# Mutations in an antibody Fv modelled against a Brassicaceae F-box protein

An arginine on a loop of the target, an F-box domain-containing protein from Brassicaceae, faced both acidic and basic side chains of the starting antibody Fv. All structures and all gains, losses and ties described here were computed, not measured.

Target sequence: MITRQALVEALVKLPLLEELELSQCSLAEESLKVVCQSCPNLKTLKLNKFGHRADLGIVSDVVALAISETMRGLVHLQLVGNYLTNSGLNAILDNCPNLEHLDLRRCFNLNLVGDLEKRCLERIKYLRRPNDSTLDYPFHATIVAMDS

Starting design: VH: DVQLQESGPSLVKPSQTLSLTCSVTGDSLTDNNWSWIRKFPGNRLEYMGYVNYEGKTGYNPSLKSRISITRDTSKNQYYLDLNSVTTEDTATYYCANLNLDYWGQGTLVTVSA VL: DIVLTQSPATLSVTPGNSVSLSCRASQSLKEDLHWYQQKSHESPRLLIKYINQLQSGIPSRFSGSGSGTDFTLSINSVETEDFGMYFCQQDSSSPRTFGGGTKLEIK

In silico complex, binder last:
């Protein structure tokens, strides 16, 4: 079992990393920011949590802003259960021009309508929306880190 | 391995504040979200509330005026305070993570004069 | 609050037989229905998340099904270790709520 500190220490040594998945094994948002800054070449990022509908009032764009500030080459993004808002999503869309796959299931602070919905549909080839089914998603702990 | 353990008094008098501590090992409080749940005599479970990794809280509306959940990240502990208790607050109290897949062993608190 | 009604309240079964436990919600839950087991003197144990996602370490004789407001936990060939309380739990709406439980006991 990898401690969270050991995981961050390992990832900061992998600047050429192209794929990272951290599912159901939460890192603090400050640690995710450090990982993002250390791995600017990520093409695929999956950061998945449960994302409970019952958790109204928990909002945070820290992860979304960290992605938008560092991962300009991102192609595939999965953020199941993230607390981001429309503002955080707009920041990702503004700063990740190569994004083609976007999974926002269980991101219940999003209101994907109007201009934001249009931006997503015009930019994203494979979009999963906040209320889309998760029956095909296994919700188990997963750590994957791959370079090309 | 993540482990949670409740501690506090087993007997509280009516009108007093019920105060419990959850000690967490194997995880940092800032790496997860943490809950309190109670089980009444007769097997009824009630979700009481949470404190998230940033220290923000959410409470069951039925308890909102009486409940406070706080934490001390330096001790890796989080706390339940339930004010103005009555005999109807007699229950086994559990700490757990927000996803409710890691639970403490539970502690019985009896409210009696 | 979403009310979860579990039936039957008590279910007596001979080991080796199969059973189904019902949970009915007062409004649609989509996929946000979970199942727990609680044996005497133990904490609740998560069995199934999101209707049918069997959790790690849980025997394959347990399964979940249902949709909308009607959900079922099935135990194929009950073993003596399976006796105890079973609860459904929802987090589709705040606050989180639990069902009243079904006691599974030896016949």

Binder residues are marked HC (heavy chain) or LC (light chain), and unmarked residues belong to the target. Numbering is sequential along each chain. The arginine, R53, lay in a loop with F50, H52, A54 and D55, near R106. Each mutant was built on the best design so far, called the working design, and compared with it.

## HC D27->R/D31->Q

The HC D27->R/D31->Q mutant was a weaker predicted binder than the starting design. Both CDR-H1 aspartates had formed salt bridges with R4, on a target helix. The mutant could not be placed reliably, but replacing these acids with a positive and a neutral side chain presumably removed the attraction to R4.

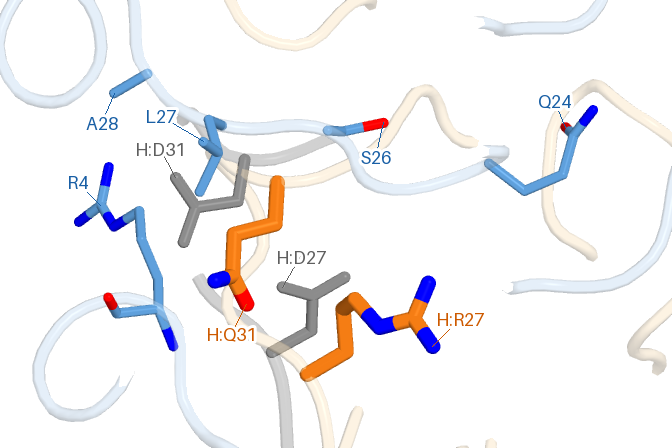
HC D27->R/D31->Q near target R4, S26 and A28, with old side chains in gray, new ones in orange and target residues in blue. Each close-up shows one of several predicted models, with close polar atoms joined by dashes; the text counts only contacts that most of the models share.

## HC N52->Y/L98->T

When HC N52->Y/L98->T was applied, predicted binding went up, and this mutant became the working design. In CDR-H2, HC N52 had only grazed I58, whereas the tyrosine hydrogen-bonded to D55 and packed against D55 and I58. HC Y50 also gained contact with D55, and HC K56 with I58. HC T98 in CDR-H3, like the leucine, made only marginal contact. The ring's longer reach was a plausible explanation, although the mutations were not separated.

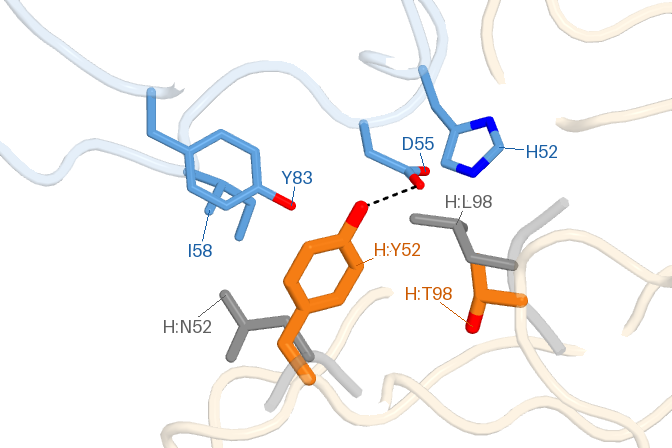
HC N52->Y/L98->T with target H52, D55, I58 and Y83.

## LC D91->F/R96->F

The LC D91->F/R96->F mutant probably bound far less strongly, according to the prediction. In CDR-L3, LC D91 had hydrogen-bonded to H52 and, backbone to backbone, to A54. LC R96 had rested on A54 and formed a salt bridge with D55. No dependable binding arrangement emerged, and phenylalanine could have supplied neither polar side-chain interaction.

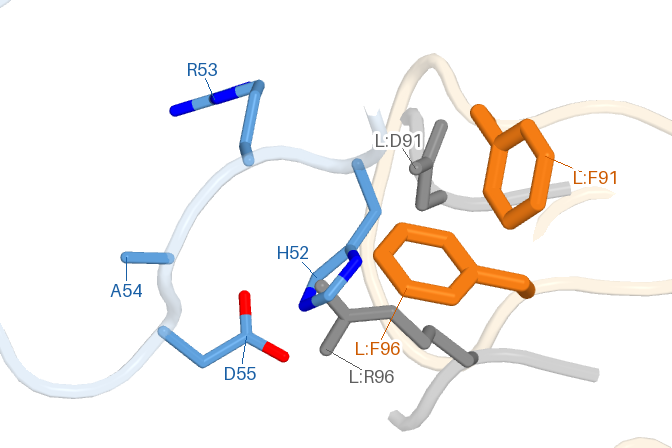
LC D91->F/R96->F beside target H52, R53, A54 and D55.

## HC T98->F

Swapping in HC T98->F left a much weaker predicted binder. The threonine had just brushed H52 and D55, and the mutant's position on the target was uncertain. A rigid aromatic ring may have been too large for a space that accepted both threonine and leucine.

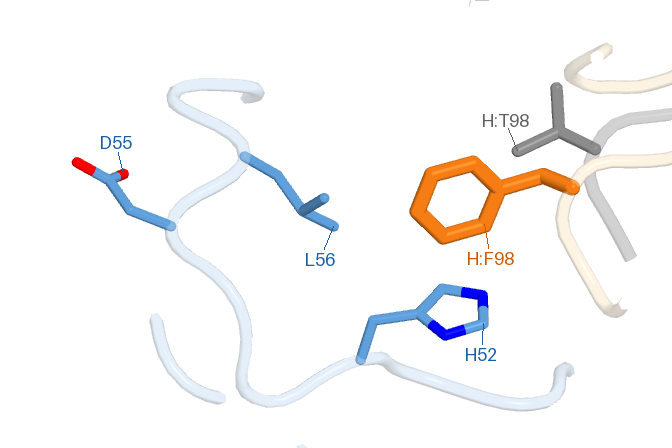
HC T98->F with target H52, D55 and L56.

## HC S28->N/K56->R

The modelled interface after HC S28->N/K56->R was about as stable as before, and the mutations were not kept. Neither residue at HC 28, in CDR-H1, touched the target consistently. In CDR-H2, HC R56 reproduced the lysine's hydrogen bond to the G57 backbone and its packing on I58, as suits a similarly long, basic side chain.

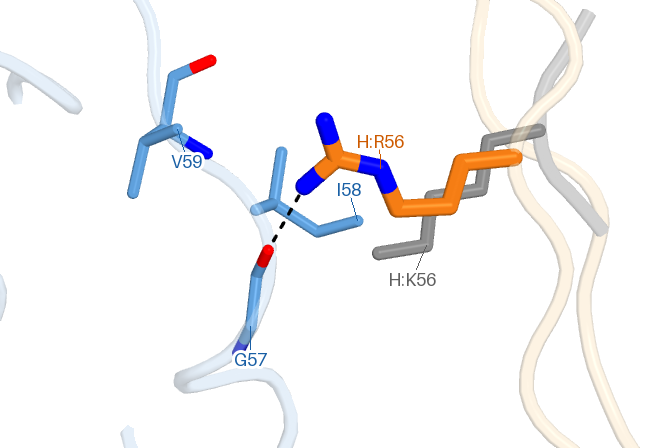
HC K56->R beside target G57, I58 and V59.

## HC Y53->L/LC D32->S

Set against the working design, HC Y53->L/LC D32->S was a weaker predicted binder. HC Y53 in CDR-H2 had covered A28, E29 and Y83, while leucine reached only E29. LC D32 in CDR-L1 had formed salt bridges with R53 and R106, while serine made no lasting contact. New hydrogen bonds from LC E31 to S133 and LC Y50 to the G51 backbone apparently did not compensate. Either mutation could have been responsible.

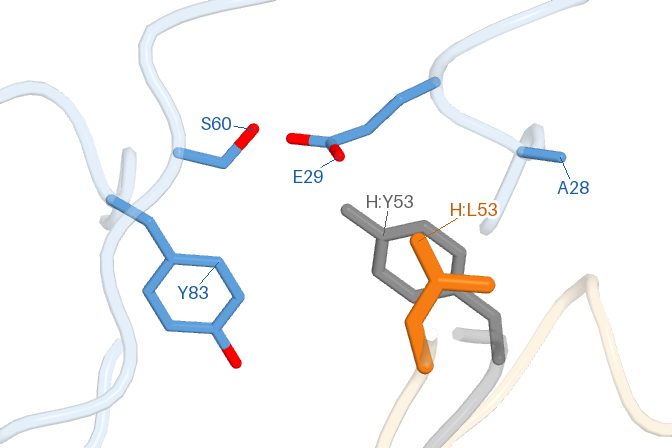
HC Y53->L with target A28, E29 and Y83.

## HC Y50->F/LC Y50->R

With HC Y50->F/LC Y50->R, predicted binding stayed roughly flat, and the working design was unchanged. HC F50 kept the tyrosine's packing on D55 and added I58. In CDR-L2, LC Y50 had lain against F50, R106 and F139. Arginine retained both phenylalanine contacts and hydrogen-bonded to T134 and the Y137 backbone, but no longer touched R106. HC N99 also lost contact with F50, so gains and losses may have cancelled.

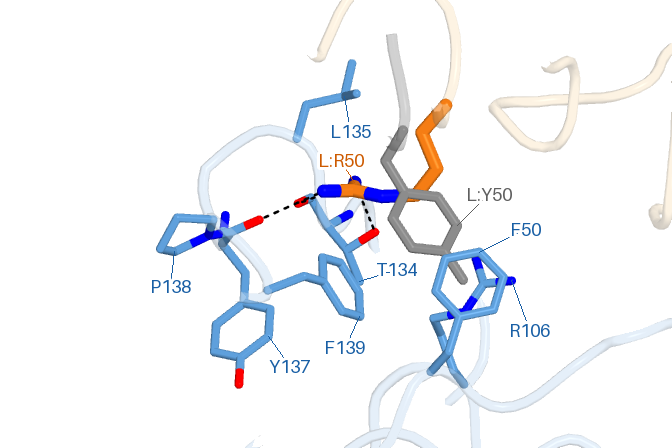
LC Y50->R among target F50, R106, T134, Y137 and F139.

## LC D32->L

The LC D32->L mutant was expected to bind far less strongly. The aspartate had paired with R53 and R106, and with leucine the complex could not be modelled with confidence. This single mutation suggested that the arginines needed a negative partner, which a hydrophobic side chain of similar size could not replace.

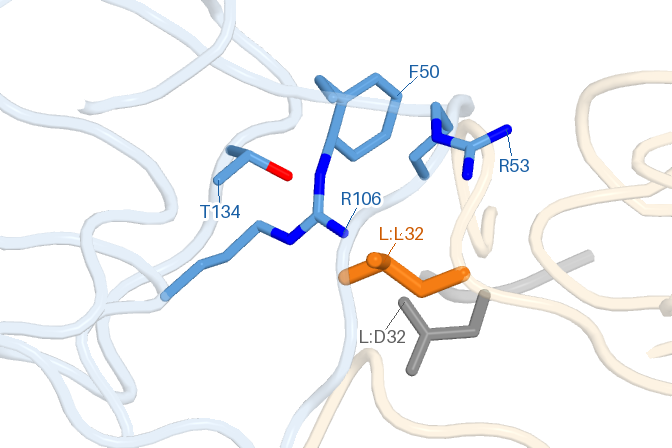
LC D32->L with target F50, R53, R106 and T134.

## HC K56->H/LC K30->G

Introducing HC K56->H/LC K30->G left a weaker predicted binder. Histidine lost the lysine's contacts with G57 and I58. In CDR-L1, LC K30 had packed against R53 despite their like charges, and glycine removed the packing along with the repulsion. LC K49 also lost contact with F50. These losses, from either or both mutations, seemed to outweigh new LC E31 contacts with S133 and T134.

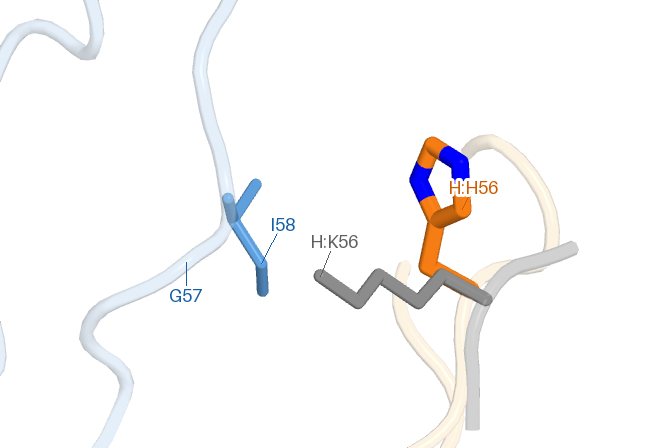
HC K56->H beside target G57 and I58.

## HC T30->K/Y52->F

After HC T30->K/Y52->F, the modelled interface was plausibly as stable as before, and the mutant was set aside. HC 30 in CDR-H1 only skimmed A28 with either side chain. HC F52 lacked the hydrogen bond to D55 but packed against D55, I58 and Y83, hinting that the ring mattered more than the hydroxyl. Elsewhere, LC R96 replaced LC D91 in hydrogen-bonding to H52.

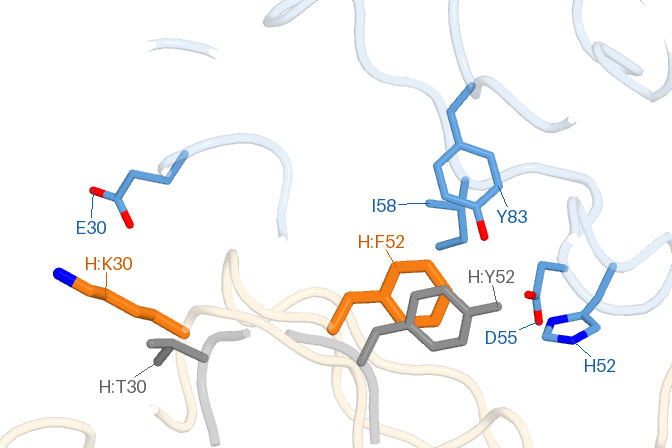
HC T30->K/Y52->F with target E30, D55, I58 and Y83.

## LC K30->Y

The LC K30->Y mutant was a stronger predicted binder and became the working design. Tyrosine packed against R53 as lysine had, without placing a positive charge beside it. Aromatic rings pair well with arginine's flat guanidinium group. The gain probably came from relieving repulsion while keeping contact, a combination glycine had not offered.

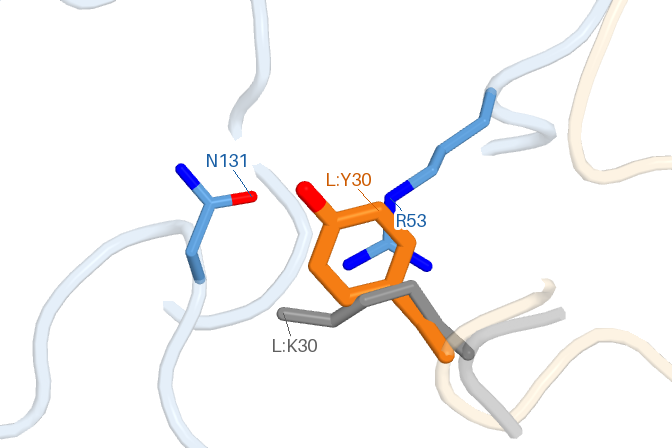
LC K30->Y with target R53 and N131.

## HC T98->L/LC S94->N

Predicted binding rose with HC T98->L/LC S94->N, and both mutations were carried forward. The restored leucine packed against H52, which threonine had only brushed. In CDR-L3, LC N94 remained as marginal to A54 as the serine had been. A closer fit at H52 may have helped, but neither mutation was tested alone.

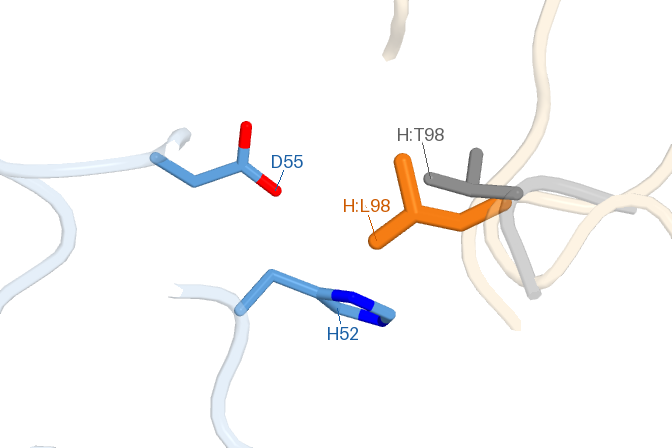
HC T98->L beside target H52 and D55.

## LC D32->S/S92->G

The LC D32->S/S92->G mutant was predicted to bind far less strongly and had no reliable placement. Serine again removed the charge that had paired with R53 and R106. LC S92 in CDR-L3 had scarcely met R53 and A54, though glycine might have loosened its loop. The contacts did not explain why this loss exceeded that of the earlier LC D32->S mutant.

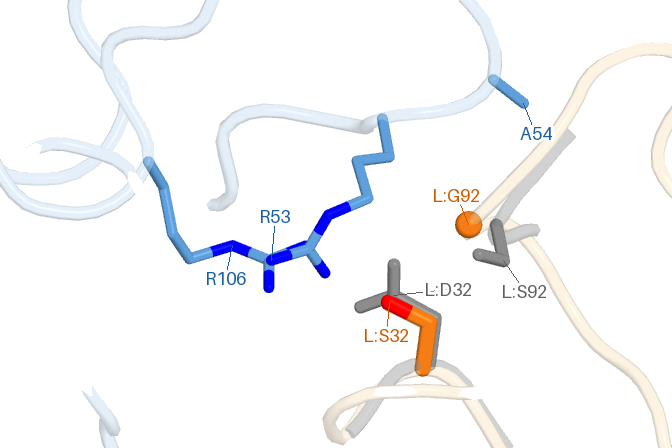
LC D32->S/S92->G, laid onto the earlier design's pose, with target R53, A54 and R106.

## HC Y52->D/LC Y50->D

Swapping in HC Y52->D/LC Y50->D left a far weaker predicted binder. HC Y52 had engaged D55, I58 and Y83, and LC Y50 had packed against F50 and F139. Both aspartates made only glancing contacts, and HC Y50 and HC K56 lost their packing on D55 and I58, respectively. Short acids seemed poorly suited to these largely nonpolar patches, and HC D52 may also have been repelled by D55.

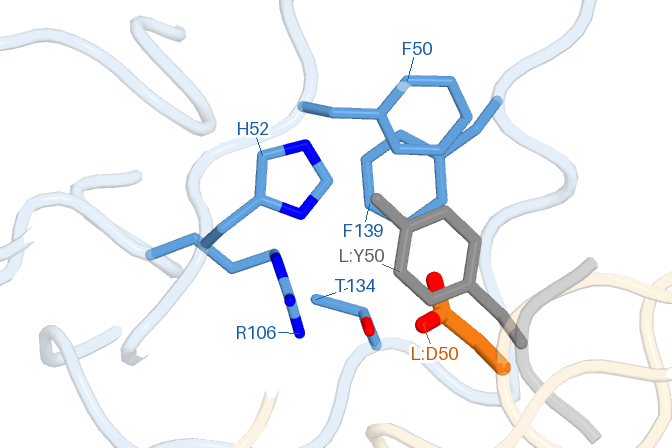
LC Y50->D among target F50, R106, T134 and F139.

## Final design and preferences of the site

The best design carried HC N52->Y/LC K30->Y/LC S94->N, with HC 98 back at leucine. Its predicted binding was far better than that of the start, and its interface was modelled with moderate confidence.

Final design: VH: DVQLQESGPSLVKPSQTLSLTCSVTGDSLTDNNWSWIRKFPGNRLEYMGYVYYEGKTGYNPSLKSRISITRDTSKNQYYLDLNSVTTEDTATYYCANLNLDYWGQGTLVTVSA VL: DIVLTQSPATLSVTPGNSVSLSCRASQSLYEDLHWYQQKSHESPRLLIKYINQLQSGIPSRFSGSGSGTDFTLSINSVETEDFGMYFCQQDSSNPRTFGGGTKLEIK

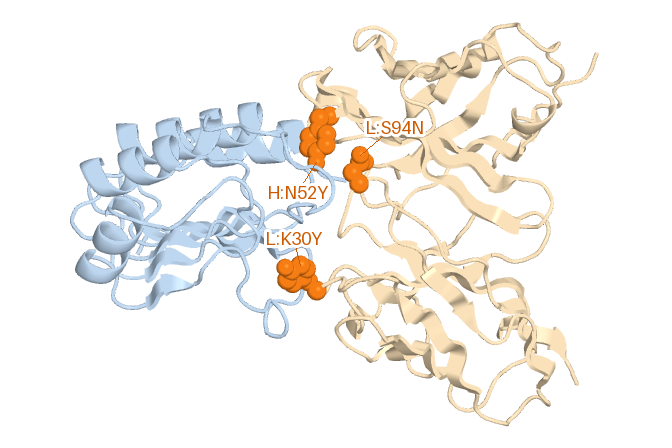
The final complex, with the target in pale blue, the binder in pale orange and side chains that differ from the start as orange spheres.

The predictions favored an acid at LC 32 for R53 and R106, and an uncharged aromatic ring at LC 30 against R53. They also favored an aromatic residue at HC 52 over D55, I58 and Y83, and a medium-sized side chain such as leucine at HC 98 beside H52.

Evidence from paired mutations alone supported keeping HC D27 and HC D31 near R4, LC D91 at H52, LC R96 at D55 and HC Y53 over A28 and E29. Lysine or arginine suited HC 56 at I58, and tyrosine or arginine suited LC 50 at F50 and F139.

The models argued against removing salt-bridge partners, placing a positive charge beside R53, putting phenylalanine at HC 98, and exchanging the packing tyrosines for short acids.